The surface covered by this nanobody lay across helices of a Streptococcus phage protein and an adjoining loop, where charged side chains mingled with nonpolar ones.

Target sequence: MNKERAINLLDQLSSIIAGKEEEIGKEKTGKLQSALLVAKEDVASKEGVALESSLSRFVQIISKASLPGANLRFTDQERPVWEEFKALTEKAREDGQRGLHLTI

Starting nanobody: QVQLVESGGGMVQPGGSLRLSCAASGFTFSDYMMSWVRRAPGKGPEWVSTILTITGGTYYADSVKGRFTISRDNAKNTLYLQMNSLKPEDTALYYCAREGYSSFGPDGYGHWGQGTQVTVSS

Modelled complex:
Amino acid sequence: MNKERAINLLDQLSSIIAGKEEEIGKEKTGKLQSALLVAKEDVASKEGVALESSLSRFVQIISKASLPGANLRFTDQERPVWEEFKALTEKAREDGQRGLHLTI
Amino acid sequence: QVQLVESGGGMVQPGGSLRLSCAASGFTFSDYMMSWVRRAPGKGPEWVSTILTITGGTYYADSVKGRFTISRDNAKNTLYLQMNSLKPEDTALYYCAREGYSSFGPDGYGHWGQGTQVTVSS
């Protein structure tokens, strides 16, 4: 995984979510910002399956916050950041699974 | 050194078309989302369109949806904007921007071109 890109996208998501506080409230904003911080720390410190599992949990947290009945909404300008991060995590999973097959 | 060079601007009448190009060098072009941003006279930057790297997905401002098409050619390190059905309100200096563009601040934005002027008038 390109860790510099991953951290840059997470920083952009943090900025986007900071702008959502009026819509989603301080408590939910704080929860999402805490999840972002954990994801950034794990990108910096973890590798392989441990990192992939951490980022999968992070993606689930953000996705759940944007379901019907939840208030997180991305604008058309913001959505590329979220979609690119999700695709980056999925590509890393695919590449890691391919590498596990090759090491057998 | 990162370089972005826009070209293809010009003067056109309302309803006309232009195709903008952005030649990129000094970085791995295929690794970055790319955007078009414009500045109309007396206004701040307005996001126009973004193209992703992995999925190739495209996103547009409401004001240009259905009229503009963003594309990229990674083999040529070039970003494109096909602009159809141009209106006077599309008159602006058009820039391409590398990943990290945000209407919220300059962080991650140090890489803009000099822009190409589009002027739509009768």

Every complex here was modeled, and every binding outcome was a prediction drawn from those models. Numbering runs sequentially along each chain, without an antibody scheme.

At the start, the binder's Met33, Thr50, Leu52 and Tyr59 gathered around target Pro80. Binder Thr53 hydrogen-bonded to target Glu84, while binder Glu99 and Lys65 formed salt bridges with target Arg5 and Asp76, respectively. Each mutant was made from the best nanobody so far, called the template.

The first mutant, Y59W in CDR2 with Y101I in CDR3, had far lower predicted affinity. Binder Tyr59 had rested on target Arg79 and Pro80, while Tyr101 had only grazed the target. Tryptophan may have been too bulky, but no reliable complex emerged to show which edit mattered.

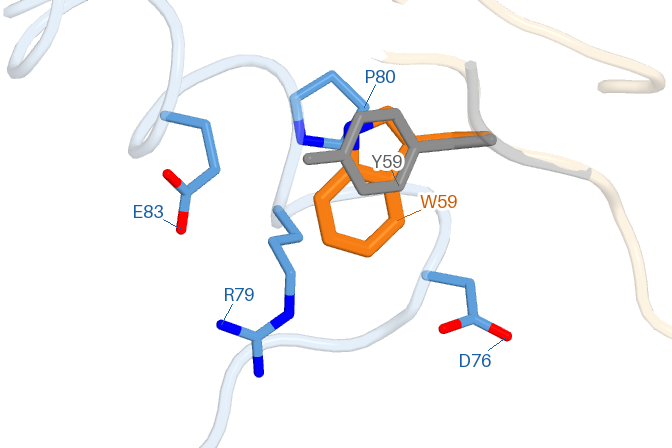
Y59W is shown near target Arg79 and Pro80, with the old side chain gray, the new one orange and target residues blue. Throughout, dashed lines are the polar contacts of just the one model drawn; the description keeps to bonds found in a majority of the models.

Y59F with the CDR3 edit E99Y was favored by the calculation and became the template. Phe59, lacking tyrosine's hydroxyl, still packed against target Arg79 and Pro80 and added Glu83. Binder position 99 traded its salt bridge for a hydrogen bond to the backbone of target Gln77 and contact with Pro80 and Val81, nonpolar partners suited to a ring. Binder Tyr101 also gained a backbone hydrogen bond to target Gln12. Either edit could have supplied the benefit.

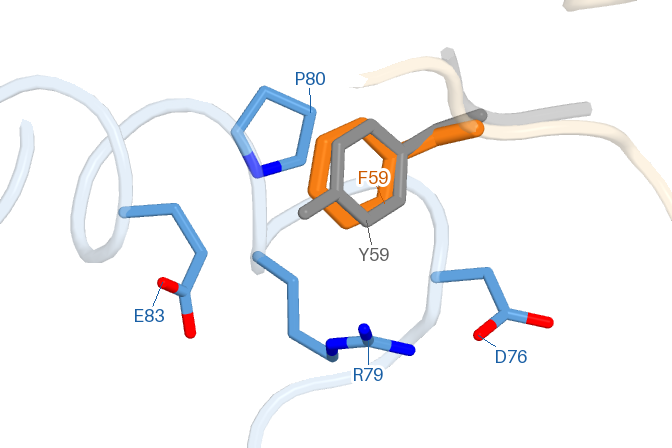
Y59F is shown beside target Arg79, Pro80 and Glu83.

With F59R and the CDR3 edit F104P, predicted affinity was much lower. Phe59 had lain against target Arg79, Pro80 and Glu83, and Phe104 against target Gln77, but the mutant could not be placed reliably. A positive charge beside target Arg79 was one plausible cause.

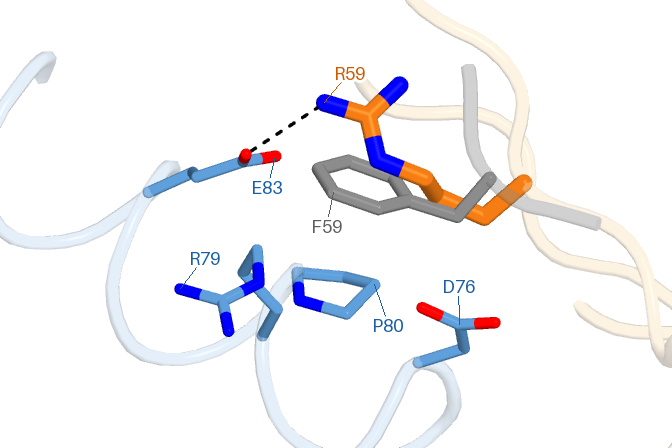
F59R appears with target Asp76, Arg79, Pro80 and Glu83.

L52I and I54V, both in CDR2, left predicted affinity about the same and were not kept. Ile52 preserved leucine's contacts with target Pro80, Glu83 and Glu84. The shorter Val54 held target Ala87 and Leu88, lost Lys91 and gained a backbone hydrogen bond to Glu84. Similar aliphatic side chains apparently served equally well.

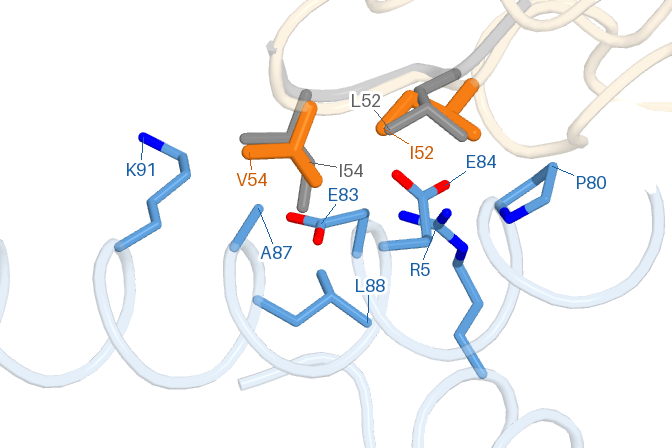
L52I and I54V are drawn with target Pro80, Glu84, Ala87 and Leu88.

Combining T53S, T58A, F59Y and Y99F made little difference to the calculation, so the template stayed. Ser53 retained a hydroxyl and the hydrogen bonds to target Arg5 and Glu84, while binder position 58 made no lasting contact in either form. Tyr59 lost target Glu83. Phe99 gave up the bond to target Gln77 and lay against Gln12 and Val81, suggesting that bond was dispensable.

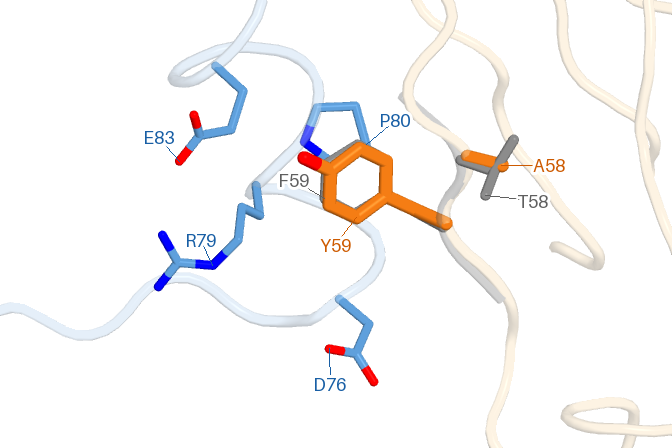
F59Y and T58A are shown with target Arg79, Pro80 and Glu83.

The calculation strongly disfavored L52R with Y101T and found no dependable binding mode. Leu52 had packed against target Pro80, Glu83 and Glu84, and Tyr101 against target Ser15, Ile16 and Glu78. Despite the nearby acids, arginine may have fitted poorly where a compact side chain had sat, although losing the aromatic ring could also have mattered.

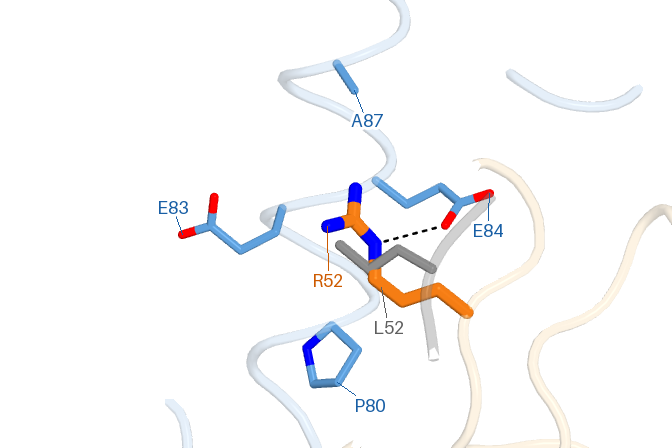
L52R appears among target Pro80, Glu83 and Glu84.

Predicted affinity was essentially unchanged by T53S, F59Y, F104P and D107N, which were set aside. Ser53 again kept its hydrogen bonds, and Tyr59 again lost target Glu83. In CDR3, Pro104 left target Gln77 and skimmed Gln12, while Asn107 just reached target Gln77. New packing by binder Met33 and Ile54 may have offset contacts lost by binder Tyr99 and Tyr101.

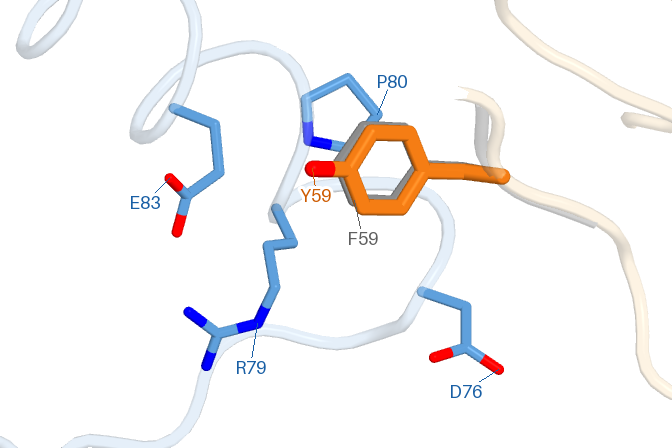
F59Y is drawn near target Arg79, Pro80 and Glu83.

A mutant carrying M33F in CDR1, along with T53S, F59L and Y101F, was heavily disfavored. Binder Met33 and Phe59 had both touched target Pro80, so reshaping them together may have spoiled the fit around its ring. With no trustworthy model of the mutant, the cause remained open.

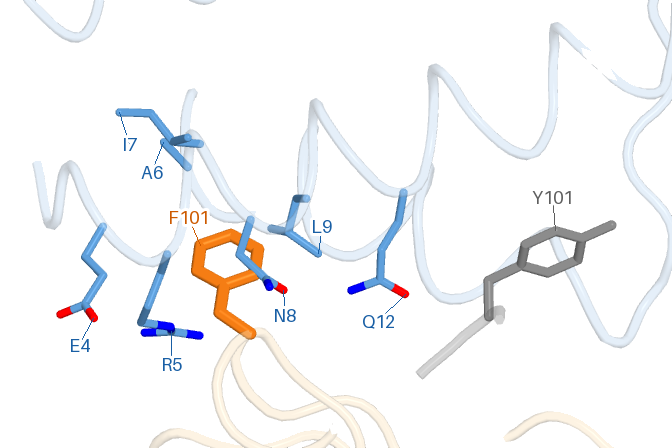
Y101F is shown with target Asn8, Leu9 and Gln12.

T53S with the CDR3 edits S103G, D107R and G110D gave higher predicted affinity, and all four entered the template. Asp107 had made no steady contact, whereas the longer Arg107 packed against target Gln77 and hydrogen-bonded to it. Binder Gly103 and Asp110, like their predecessors, had no regular partner. Ser53 kept its bonds to target Glu84 but not Arg5, and Tyr99 released target Gln77, Pro80 and Val81. Arginine's reach was the most visible explanation, though it was not tested alone.

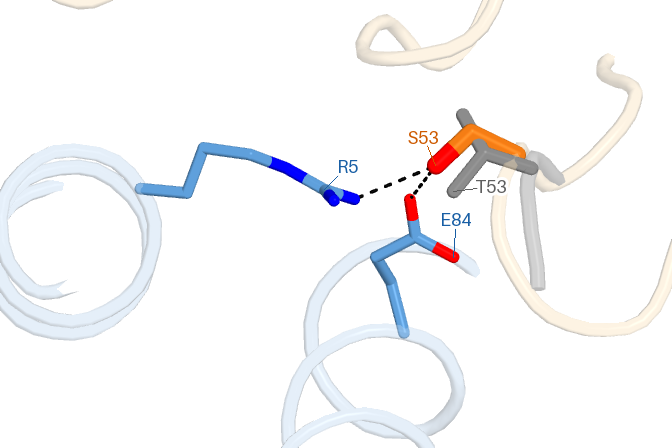
T53S appears beside target Arg5 and Glu84.

For I54V, F59K, G100K and Y101F together, predicted affinity was far lower, and the binder had no convincing placement. Gly100 had brushed target Gln12, and Tyr101 had touched target Asn8. Since Val54 had been tolerated earlier, suspicion fell more on the other edits, particularly Lys59, which replaced a ring with a positive charge near target Arg79.

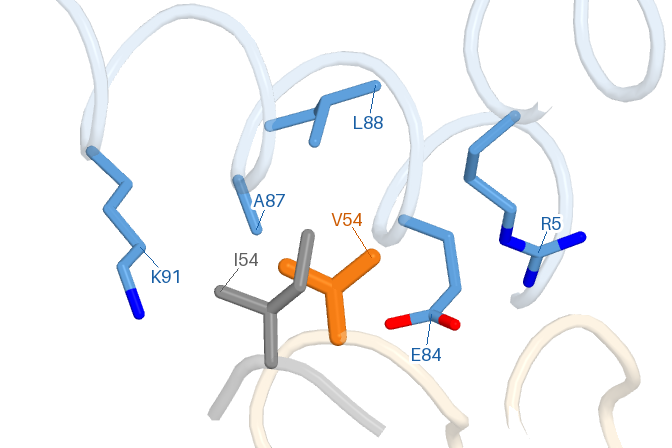
I54V is drawn with target Glu84, Ala87, Leu88 and Lys91.

M33Q, F59Y, P106Y and R107G were strongly disfavored as a group. Met33 had contacted target Pro80, Val81 and Glu84, but the polar glutamine kept only Glu84. Tyr59 lost target Glu83, and Gly107 surrendered the hold on target Gln77, which the new Tyr106 scarcely reached. Thinner packing and the missing hydrogen bond probably both contributed.

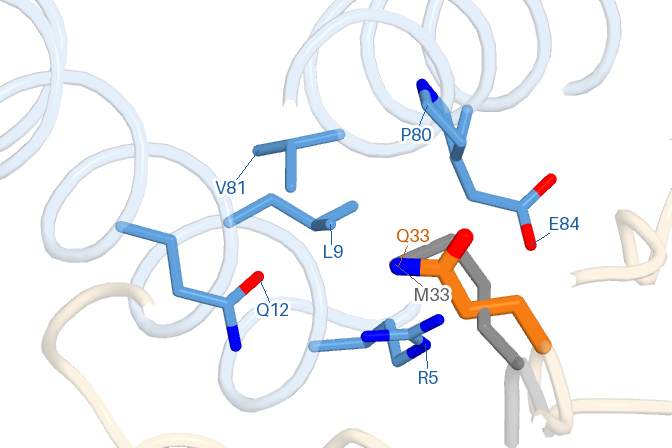
M33Q is shown near target Pro80, Val81 and Glu84.

Making only F59Y and R107G lowered predicted affinity, though less severely. Tyr59 kept phenylalanine's partners this time, while Gly107 merely grazed target Gln12 and Gln77. That supported a useful role for the arginine, without excluding a cost from tyrosine's hydroxyl.

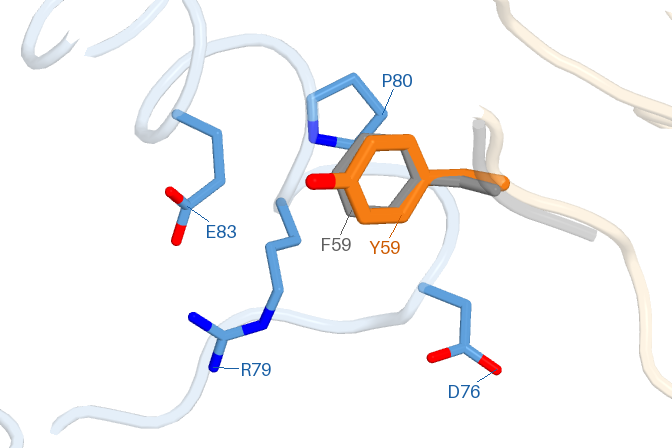
F59Y appears alongside target Asp76, Arg79, Pro80 and Glu83.

Pairing L52F with the CDR3 edit Y109W brought much lower predicted affinity and no reliable complex. Both edits added bulk. Tyr109 had hardly met target Gln77, whereas Leu52 had sat against target Pro80, Glu83 and Glu84, where a rigid ring might have lacked room.

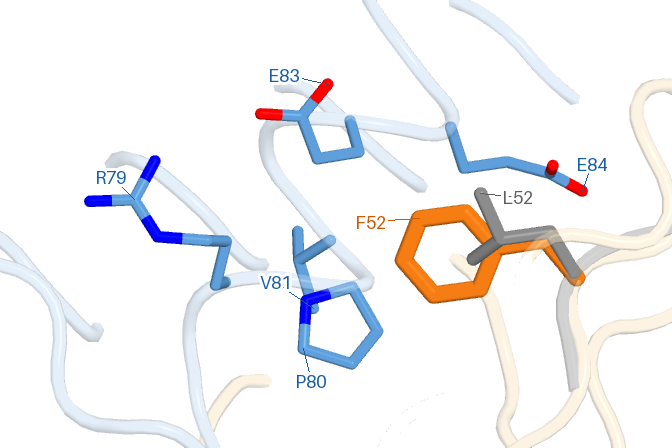
L52F is drawn among target Pro80, Glu83 and Glu84.

L52K with G105Y in CDR3 was also sharply disfavored, leaving the new contacts uncertain. Lysine, like arginine, may have been a poor substitute for leucine against target Pro80. Binder Gly105 had made no stable contact, but replacing it could have restricted the loop's shape.

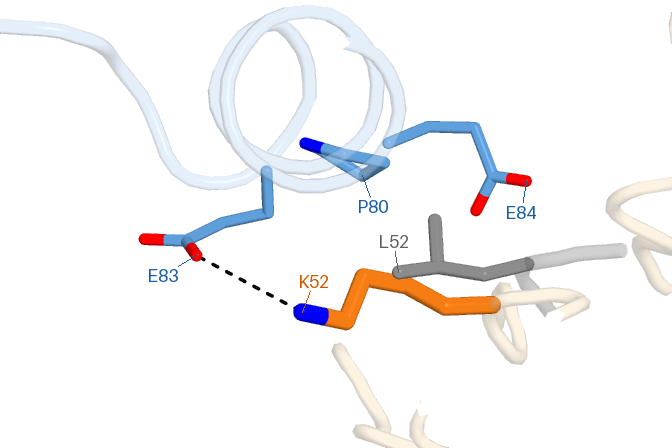
L52K is shown beside target Pro80, Glu83 and Glu84.

The set D31K, I54N, G100Y and Y109W had far lower predicted affinity and could not be positioned with confidence. In CDR1, the backbone of Asp31 had bonded to target Arg5, which lysine might repel. Asn54 put a polar group where isoleucine had covered target Ala87 and Leu88. The other two edits enlarged residues at the fringe of the interface.

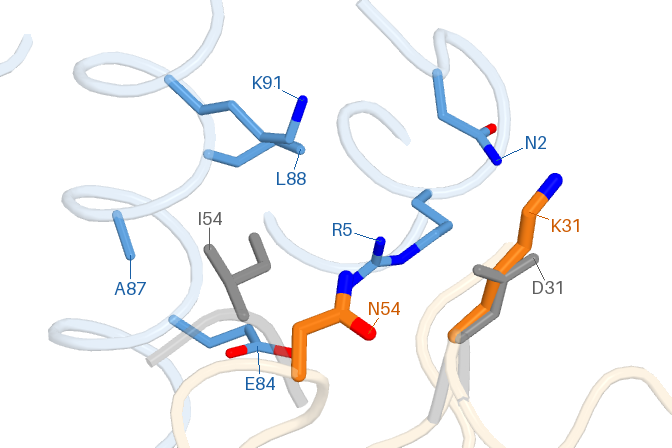
I54N and D31K appear with target Arg5, Ala87 and Leu88.

F104P with P106L was favored by the calculation, and both were carried into the template. Neither CDR3 position had held a steady contact, and afterward Pro104 only skimmed target Gln12 and Ser15, and Leu106 target Gln77. However, binder Tyr99 gained packing against target Gln12 and Val81, and binder Tyr101 against target Leu9, while binder Met33 lost target Val81. Moving the proline may have reshaped the loop to seat its tyrosines better.

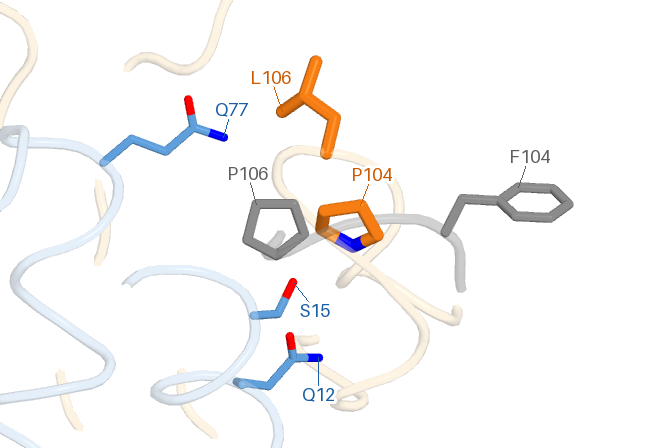
F104P and P106L are drawn with target Gln12, Ser15 and Gln77.

With F59Y and Y99F, predicted affinity was lower. Tyr59 still met target Arg79, Pro80 and Glu83, and Phe99 still met target Gln12 and Val81. The contacts did not explain the cost of adding one hydroxyl and removing another.

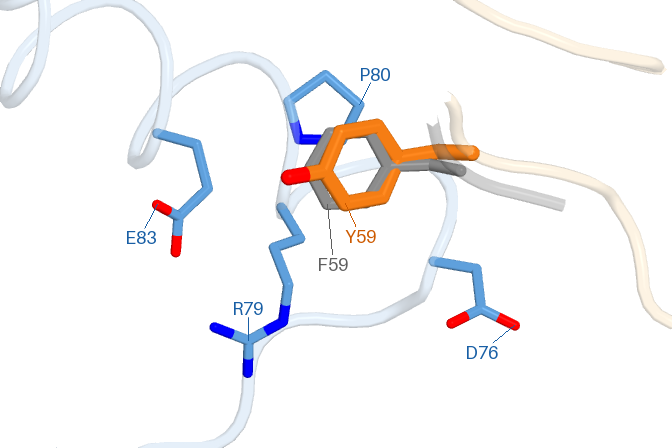
F59Y is shown next to target Arg79, Pro80 and Glu83.

The best design overall therefore carried T53S, Y59F, E99Y, S103G, F104P, P106L, D107R and G110D. Its interface was modeled with confidence, and its predicted affinity was far higher than that of the start.

Final nanobody: QVQLVESGGGMVQPGGSLRLSCAASGFTFSDYMMSWVRRAPGKGPEWVSTILSITGGTFYADSVKGRFTISRDNAKNTLYLQMNSLKPEDTALYYCARYGYSGPGLRGYDHWGQGTQVTVSS

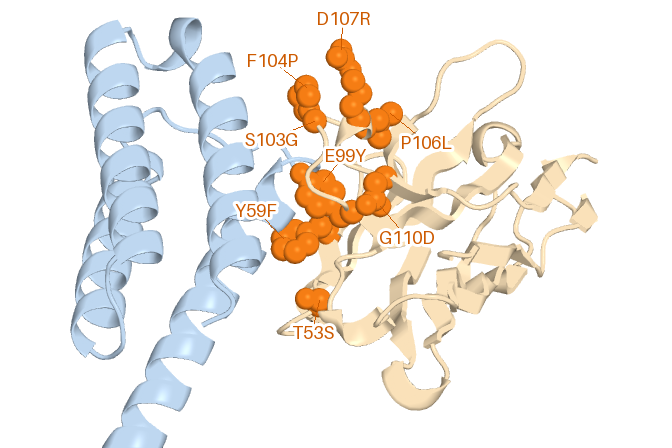
The whole final complex shows the target in pale blue and the binder in pale orange, with side chains that differ from the start as orange spheres.

Against this target, the predictions favored a largely nonpolar cluster around target Pro80, with methionine at binder position 33, leucine or isoleucine at 52 and phenylalanine at 59. Beside it they favored a small hydroxyl side chain at binder position 53 for target Arg5 and Glu84, and a branched aliphatic one at 54 for target Ala87 and Leu88. The unedited framework residues Trp47 and Lys65 met the target loop at Asp76. In CDR3, the preferred combination had Tyr99 against target Gln12 and Val81, Tyr101 against target Asn8, Leu9 and Gln12, and Pro104 with Leu106. It also included Arg107, although its bond to target Gln77 was not evident in the final model.

The calculation disfavored mutants with positive charge or much extra bulk at binder positions 52 or 59, polar replacements at 33 or 54, or the loss of Tyr101 or Arg107. Because those edits always came with others, each was a likely liability rather than an isolated cause.